Designing a nanobody against the methyltransferase RsmD

The target is 16S rRNA (guanine(966)-N(2))-methyltransferase RsmD from a Christensenellaceae bacterium: MYNELRIVAGRFKQRKIKAPKGENTRPTSGKVREALFSILFGRLEGAVVLDLFAGSGALALEAISRGADYAVICDNNKKAVSVISDNIKNLGIEDNTRVLAYSWEKTLEIIKDEGVKFDIIFLDPPYGLNIEPILQKIFYYTLLKKDGIISIEHDIVNEINSKELFAVIKEKRYRNTAITFLKQEDQL

The starting nanobody, numbered sequentially like the target, is: DVQLVESGGGLVQPGGSLRLSCAASGRSIAISSMGWFRQAPGKAREFVVAINPNLKTDDAVSLEGRFTISRDNAKNTVYLQINSLRPEDTAVYYCASRRYGGTKGFDDESKYDYWGQGTLVTVSS

The predicted pose of the binder on its target:
């Protein structure tokens, strides 16, 4: 029982991927994904990306299709992880991905302890989840590379407050959804 | 600069066991496939065992499962457990790393971007 999405561009253009039940309830999702990757143009080739609330893995899979070297893909939902793994296998990209079946908090702790840093971090959390603690941990754990970008999909009414740890470099709005792009402020 | 430094080699008795370590520096190995190769005197270097970031492993069939790889990403270290040692296991053992994960061609030396200098294991006859 799965919904289907399509990869928009890159080496897997038009390939179908499975989505967990419920991902198709956001009618602008495909349009939002297309716009997101248009803004990321020029940043994907060779990138290491983190998809912290992956669902189907669509964002990470799209990034790899468009030239990212590696994706760390996280979801704490058992069914989502199974879908992500199926999609990875069907696209033949086991070599470009690592799947972590943990909460976002535990995932960030593991990544911190392992010393992995990212060029792009995708945040598309469940409805109602407060993003501020996530941003604080990304900053204090030093998980974002100096020129890296955080992409946040959120409800347009929910203001993104990074407490000056990150600067907003762009925001796009689509009905009730916004995508906000952040870069890390130099701290010292 | 990425460096891989093997340790734990030495002289062992037949039937014994040995644990080799490979400490990585300059880069986290957490998203890299890691492998062990060995080169016996007068022979070509050969594949022993490898592990990817998702803990999938593959080993050389001829070694009959006596070689087990593991990783500790927090210590940036990979291990090789060698059991039931035989005189023909005498070799220099090399740790190797890919830039990223991968299982395709685990036994293909050309797929590994970084190599250690090796540690000698001698099994007395």
């Amino acid at each position: 029982m799965y919904n289907e999405l399509r990869i928009v561009a890159g080496r897997f253009k038009q390939r179908k991927i499975k989505a967990p039940k419920g991902e198709n309830t956001r009618p602008t999702s495909g349009k939002v994904r297309e716009a997101l990757f248009s803004i990321l143009f020029g940043r994907l080739e060779g990138a290491v990306v983190l998809d912290l609330f992956a669902g189907s893995g669509a964002l990470a899979l799209e990034a790899i299709s468009r030239g990212a070297d590696y994706a760390v893909i996280c979801d704490n939902n058992k069914k989502a992880v199974s879908v992500i793994s199926d999609n990875i296998k069907n696209l033949g990209i086991e070599d470009n991905t690592r799947v972590l079946a943990y909460s976002w908090e535990k995932t960030l702790e593991i990544i911190k302890d392992e010393g992995v840093k990212f060029d792009i971090i995708f945040l598309d959390p469940p409805y109602g989840l407060n993003i501020e603690p996530i941003l604080q941990k990304i900053f204090y754990y030093t998980l974002l590379k100096k020129d890296g970008i955080i992409s946040i999909e959120h409800d347009i009414v929910n203001e993104i407050n990074s407490k000056e740890l990150f600067a907003v470099i762009k925001e796009k709005r689509y009905r009730n959804t916004a995508i906000t792009f952040l870069k890390q402020e130099d701290q010292l | 600069d990425v460096q891989l430094v093997e340790s734990g080699g030495g002289l062992v008795q037949p039937g014994g066991s040995l644990r080799l370590s490979c400490a990585a520096s300059g880069r986290s190995i957490a998203i890299s496939s890691m492998g062990w190769f060995r080169q016996a005197p007068g022979k070509a270097r050969e594949f022993v065992v490898a592990i990817n970031p998702n803990l999938k492993t593959d080993d050389a069939v001829s070694l009959e499962g006596r070689f087990t790889i593991s990783r500790d990403n927090a210590k940036n270290t990979v291990y090789l457990q060698i059991n039931s040692l035989r005189p023909e296991d005498t070799a220099v053992y090399y740790c190797a790393s890919r830039r990223y994960g991968g299982t395709k061609g685990f036994d293909d030396e050309s797929k590994y971007d970084y190599w250690g200098q090796g540690t000698l294991v001698t099994v007395s006859s």

No experiment stands behind these structures and binding outcomes; all are computed predictions.

May I ask whether K104G with D113K is bad news for the nanobody's predicted binding? No, it is neither good nor bad, and the starting design remains the running best. In the binder's CDR3, Lys104 only grazes the target's Gly92 and Asp95, while glycine there makes a backbone hydrogen bond to Asp95. Binder position 113 has no lasting contact with either charge. Neither original side chain seems to contribute much.

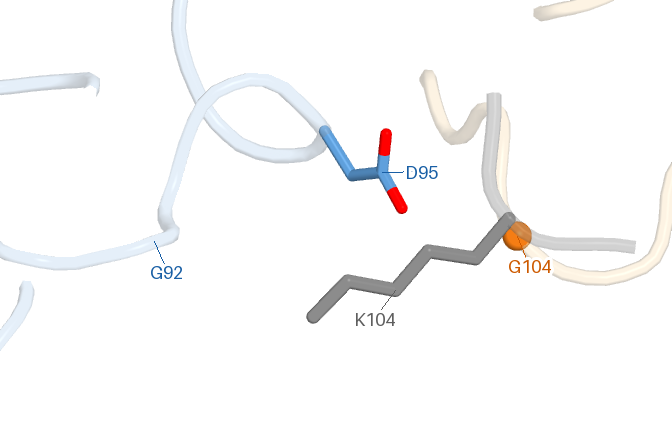
K104G beside the target's Gly92 and Asp95, with the old side chain gray, the new one orange and target residues blue. Here and below, any dashes link polar atoms that lie close in one sampled model; the text counts only contacts that most of the models share.

If you tried A30N with K104H, what would you anticipate for binding? A large predicted decline, with no reliable pose. The binder's Ala30, in CDR1, rests against Glu114 in a target helix, where the larger, polar asparagine may not fit. Position 104 has just tolerated glycine, which casts suspicion on A30N, though a histidine ring could bring its own trouble.

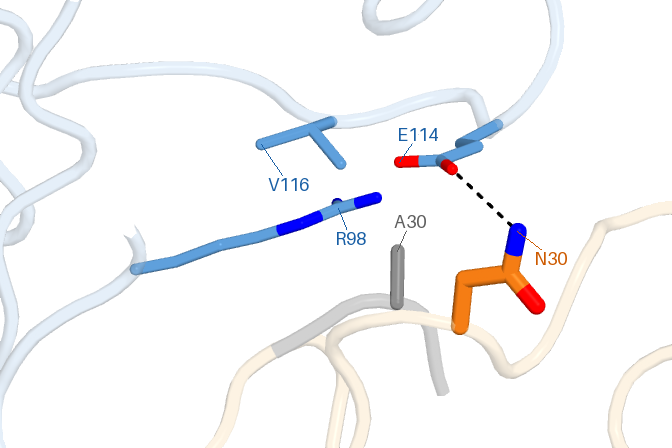
A30N near the target's Arg98, Glu114 and Val116.

Can the variant with I31T and N54Q out-bind the running best? No, it is predicted to fall far short, without a dependable placement. The binder's Ile31, in CDR1, lies on a hydrophobic patch formed by the target's Val48, Tyr70 and Val116, and threonine is smaller and more polar. In CDR2, Asn54 hydrogen-bonds to the backbone of the target's Thr97 and leans on its Arg98. Glutamine keeps the amide but may overshoot that backbone. Either edit could explain the loss.

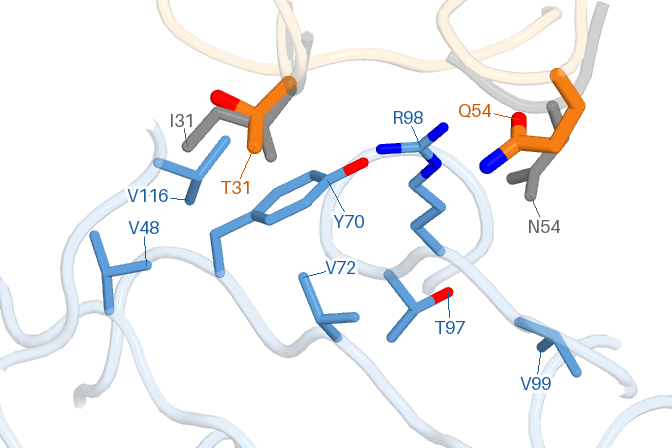
N54Q and I31T with the target's Val48, Tyr70, Thr97, Arg98 and Val116.

Is my colleague right that the variant with I31V and G101H should bind more poorly than the running best? Yes, it is predicted to be far worse and cannot be placed with confidence. Valine keeps binder position 31 hydrophobic but has one carbon fewer to reach the patch. In CDR3, Gly101 just brushes the target's Tyr70 and Asp95, so histidine may add bulk where the loop has little room.

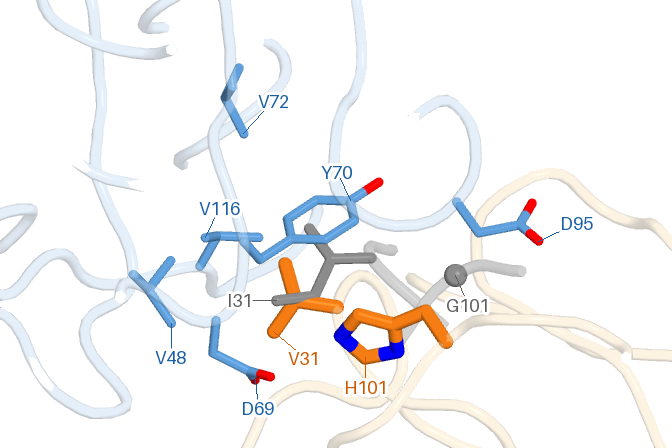
I31V and G101H near the target's Val48, Tyr70, Asp95 and Val116.

Does Y100H with G101S cost us any binding? Yes, the predicted loss is large, and no convincing pose remains. The binder's Tyr100, in CDR3, lies against the target's Val48, Asp69 and Tyr70. Histidine offers a smaller, more polar ring, which probably covers that surface less well. Serine at 101 is a modest addition, but even that restricts the backbone shapes open to glycine.

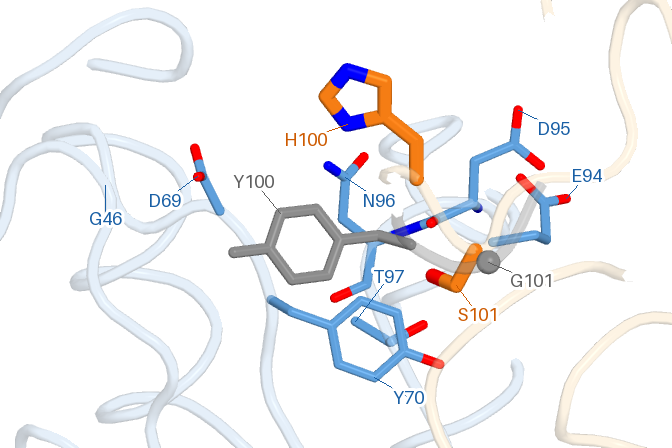
Y100H and G101S laid onto the earlier design's pose, near the target's Asp69, Tyr70 and Asp95.

Is K104S with S110E bad news for predicted binding? No, the result is about even, and the running best stays. The binder's Ser104 skims the target's Asp95, much as lysine did, and position 110 in CDR3 stays out of steady contact. The binder's Thr103 loses a hydrogen bond to Asp95 with no evident penalty, which suggests that this bond is dispensable.

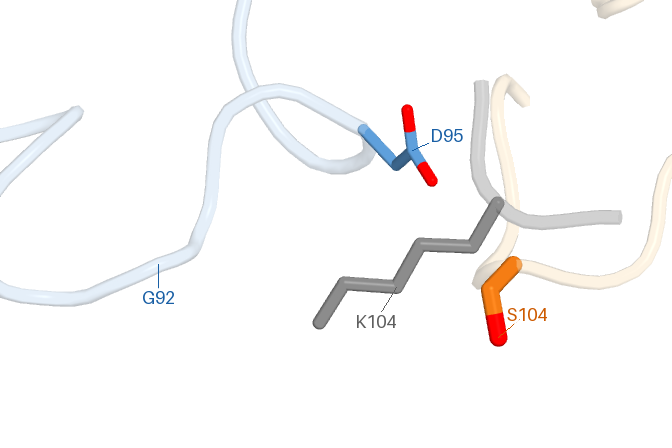
K104S beside the target's Gly92 and Asp95.

What would you expect from S28P with I31L? A predicted improvement, and this variant becomes the running best. In the binder's CDR1, Pro28 gives up serine's hydrogen bond to the backbone of the target's Glu114 but keeps its contact with Gly115. Leu31 still sits on the target's Tyr70 and Val116, though no longer on Val48. Elsewhere, the binder's Arg98 gains a salt bridge to the target's Asp95, and its Thr103 loses a hydrogen bond to that residue. Proline may stiffen the loop, and leucine may fit more comfortably, but their contributions cannot be separated.

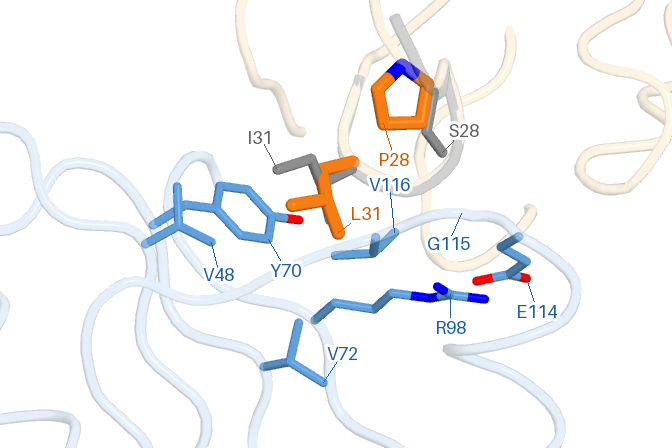
I31L and S28P with the target's Val48, Tyr70, Glu114, Gly115 and Val116.

Can the variant with L31Y and T103V out-bind this running best? No, it falls far short in the prediction, with no trustworthy pose. Tyrosine at binder position 31 may be too large for the space beside the target's Tyr70 and Val116. The binder's Thr103 bonds to the target's Asp95 through its backbone, which valine could also do in principle, but valine puts a methyl in place of a hydroxyl near an acidic residue.

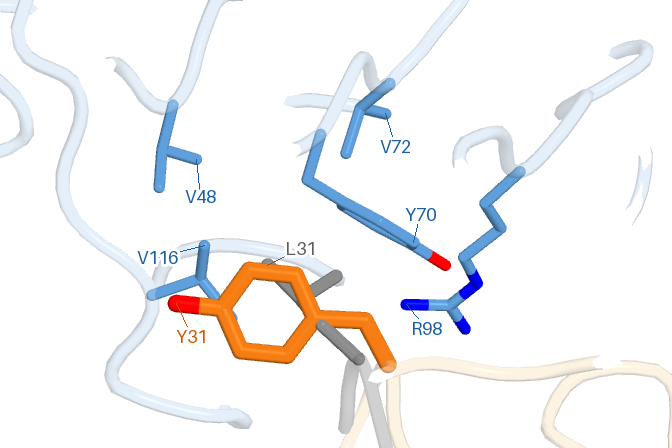
L31Y near the target's Val48, Tyr70 and Val116.

My colleague thinks the variant with R98E and G102N should bind more poorly than the running best; do you agree? No, it is predicted to bind more strongly, and both edits are carried forward. In the binder's CDR3, Glu98 has no steady target contact, so the salt bridge to the target's Asp95 is gone. Asn102 only grazes Asp95, where glycine made a backbone hydrogen bond, and the binder's Thr103 loses its backbone bond there too. In exchange, the binder's Gly101 gains a backbone hydrogen bond to the target's Asn96. The loop may have settled into a better position, but the contacts alone do not explain the gain.

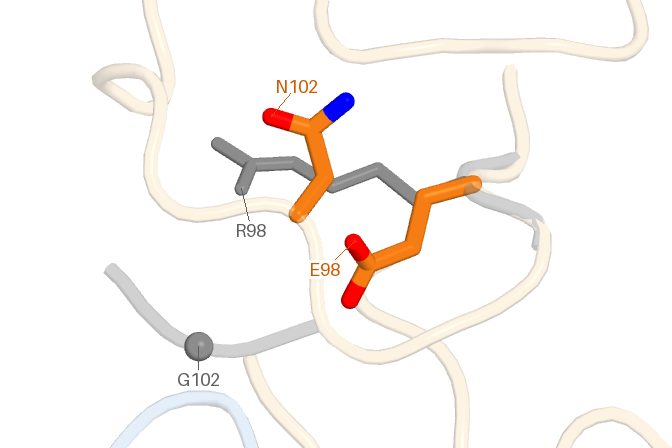
G102N and R98E with the old binder laid onto the new pose, and no target residue close enough to be drawn.

Does L31P with G101D cost us anything? Yes, a great deal of predicted binding, along with any reliable pose. Proline at binder position 31 lacks leucine's reach toward the target's Tyr70 and Val116 and may distort CDR1. Aspartate at 101 could upset the backbone bond to the target's Asn96, and it brings a negative charge toward the target's acidic Glu94 and Asp95.

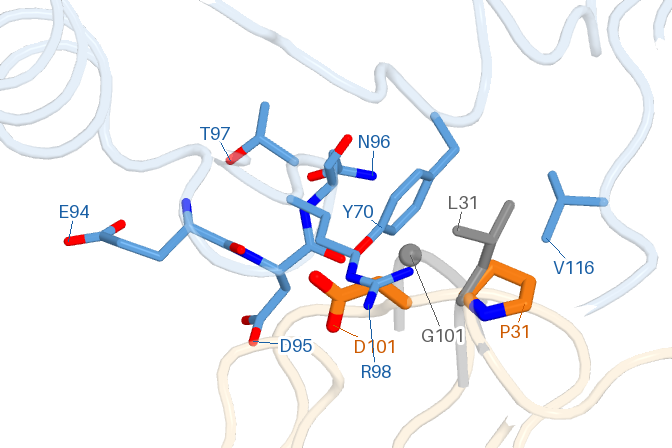
L31P and G101D laid onto the earlier design's pose, near the target's Tyr70, Glu94, Asp95, Asn96 and Val116.

May I ask whether N54S with T103Y is bad news for binding? Yes, the prediction is much worse, and the placement is uncertain. In the running best, the binder's Asn54 hydrogen-bonds to the backbone of both Thr97 and Val99 on a target strand. An amide can donate and accept at once across such a span, which serine's short hydroxyl probably cannot match. The binder's Thr103 now only brushes the target's Asp95 and Asn96, but a tyrosine could still crowd the loop.

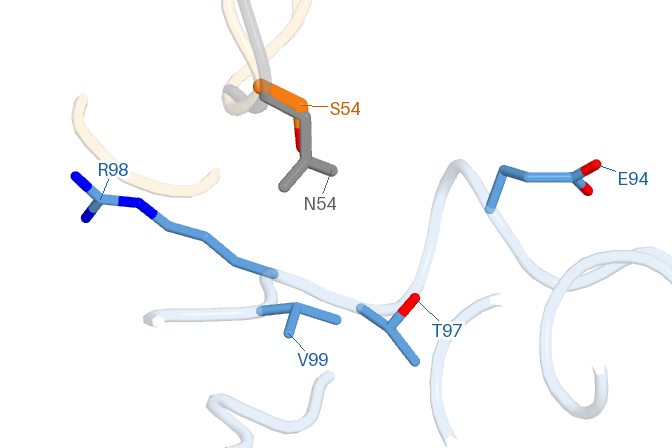
N54S near the target's Thr97, Arg98 and Val99.

If you tried P28T with N54G, what outcome would you anticipate? A steep predicted decline, leaving no credible pose. Glycine at binder position 54 removes the side chain that bonds to the target strand and rests on its Arg98. Threonine at 28 gives up the proline ring against the target's Gly115. Since the similar serine works there in the starting design, N54G is the likelier cause, although it is not tested alone.

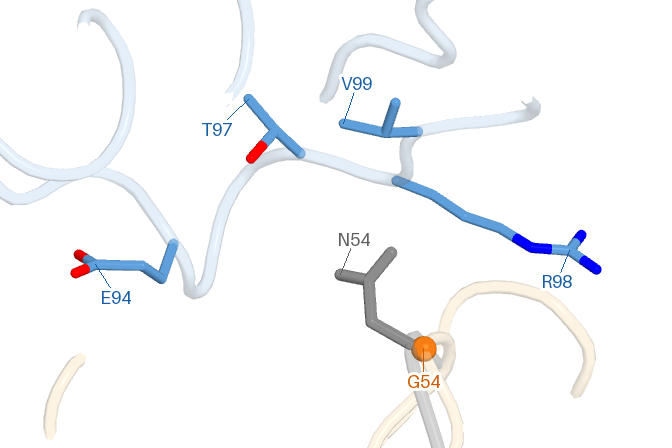
N54G laid onto the earlier design's pose, near the target's Thr97, Arg98 and Val99.

Can the variant with L31F and G101F out-bind the running best? No, it is predicted to fall well behind and finds no secure placement. Phenylalanine keeps binder position 31 hydrophobic, but its rigid ring may fit against the target's Tyr70 and Val116 less well than leucine does. Another ring at 101 could push the binder's backbone away from the target's Asn96.

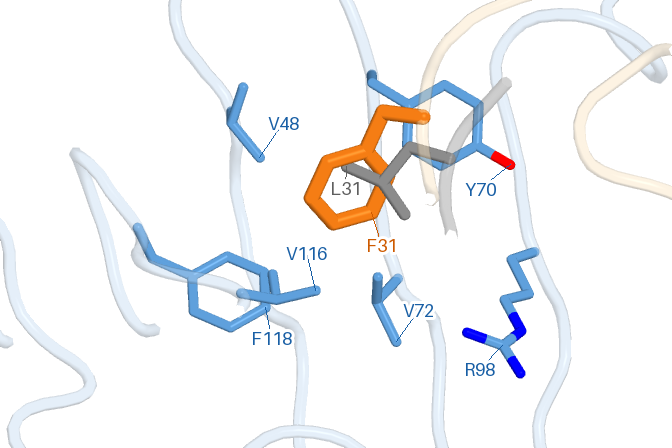
L31F near the target's Val48, Tyr70, Val116 and Phe118.

Is it true, as my colleague thinks, that P28F with N102G should weaken binding? Yes, the predicted drop is large, with no dependable pose. The binder's Pro28 sits against the target's Gly115, and phenylalanine would add bulk while freeing the loop's backbone. N102G removes only a light touch on the target's Asp95 and restores a residue that earlier designs tolerate. That points toward P28F, though glycine may behave differently now that the binder carries Glu98.

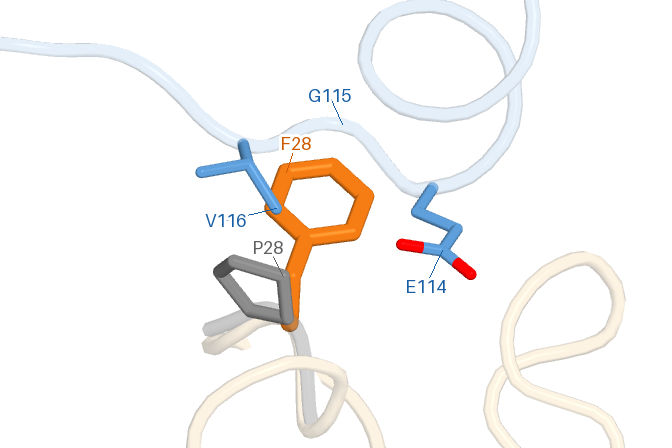
P28F beside the target's Glu114, Gly115 and Val116.

Does L31G with N102F cost us any binding? Yes, the modelled loss is severe, and the pose is no longer reliable. Glycine at binder position 31 leaves nothing to cover the target's Tyr70 and Val116. Phenylalanine at 102 puts a large nonpolar group where asparagine skims the target's charged Asp95. Both are plausible liabilities.

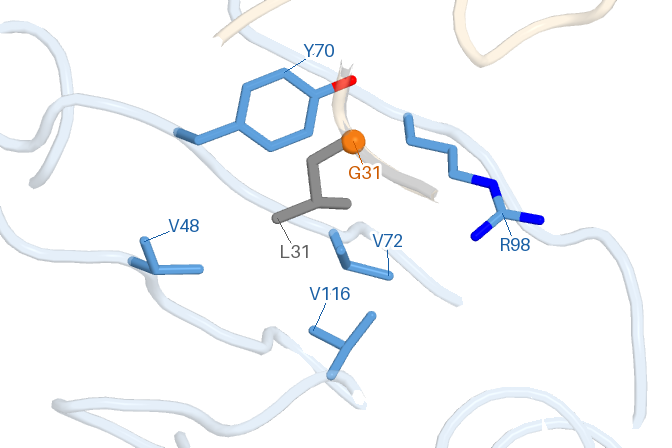
L31G laid onto the earlier design's pose, near the target's Val48, Tyr70 and Val116.

Is L31R with G101S bad news for binding? Yes, it is predicted to be far worse, with no convincing placement. Arginine at binder position 31 brings a charge onto the hydrophobic patch, close to the target's own Arg98. Serine at 101 may disturb the backbone bond to the target's Asn96. It has now appeared in two poor variants, each time with another suspect edit.

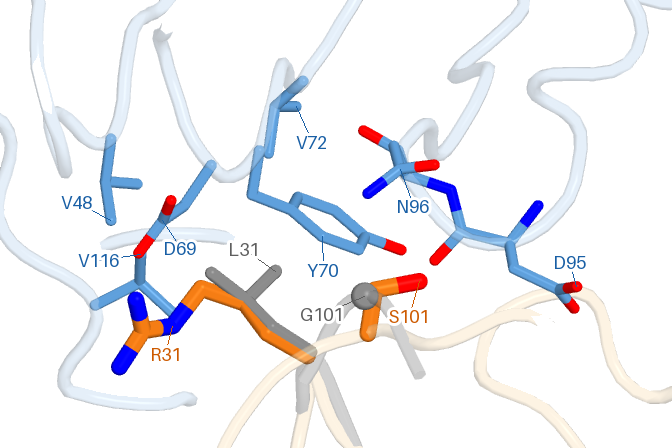
L31R and G101S laid onto the earlier design's pose, near the target's Tyr70, Asp95, Asn96 and Val116.

What would you anticipate from A30V with T103V? A large predicted decline, again without a trustworthy pose. Branched valine may crowd the spot where the binder's Ala30 meets the target's Glu114, as asparagine may have done. Valine at binder position 103 removes a hydroxyl near the target's Asp95 and Asn96. The blame could lie with either.

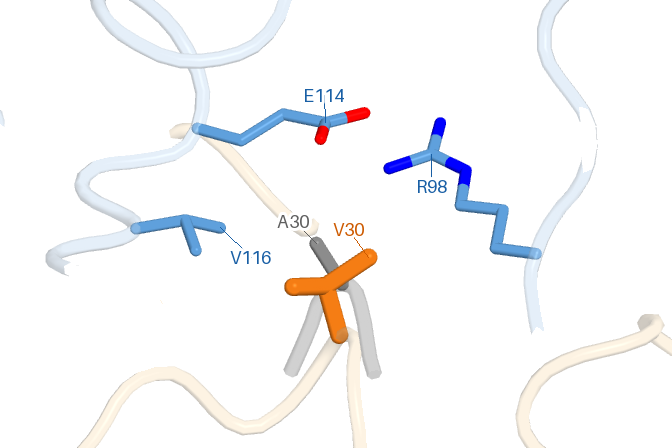
A30V near the target's Arg98, Glu114 and Val116.

The best design overall carries S28P, I31L, R98E and G102N, and is predicted to bind far better than the start, with a confidently modelled interface: DVQLVESGGGLVQPGGSLRLSCAASGRPIALSSMGWFRQAPGKAREFVVAINPNLKTDDAVSLEGRFTISRDNAKNTVYLQINSLRPEDTAVYYCASERYGNTKGFDDESKYDYWGQGTLVTVSS

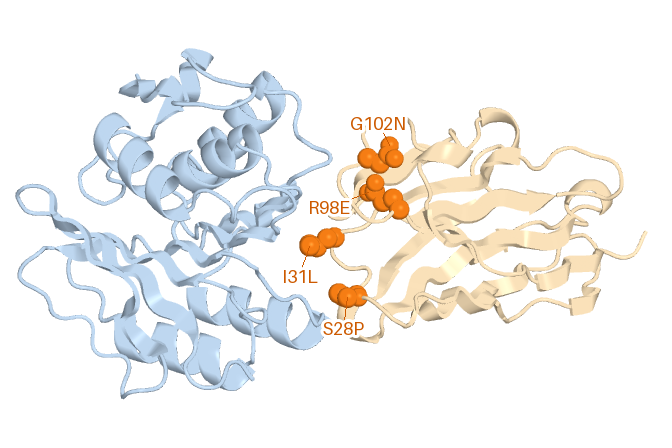
The whole final complex, with the target pale blue, the binder pale orange and the side chains that differ from the start as orange spheres.

Because every variant pairs two edits, what this target wants is an inference from recurring patterns. On its hydrophobic patch, the predictions favor leucine at binder position 31, against the target's Tyr70 and Val116, with isoleucine also workable. They favor keeping the binder's Tyr100 over the target's Val48, Asp69 and Tyr70. Near the target's Glu114 and Gly115, they favor compact binder residues, Pro28 and Ala30, supported by the framework's Asn73 hydrogen-bonding to Glu114 and Ala74 resting on the target's Asp113.

The favored polar anchors are the binder's Asn54, bonded to the backbone of the target's Thr97 and Val99, and its Gly101, whose backbone bonds to the target's Asn96. The binder's Pro53 joins Asn54 against the target's Arg98. In CDR3, the predictions favor Glu98 and Asn102 as a pair and keeping Thr103, while a salt bridge to the target's Asp95 appears unnecessary. Binder positions 104, 110 and 113 tolerate some change without gain.

The predictions argue against smaller, aromatic or charged residues at binder position 31, any side chain at 101, replacing Asn54, and added bulk at 28 or 30.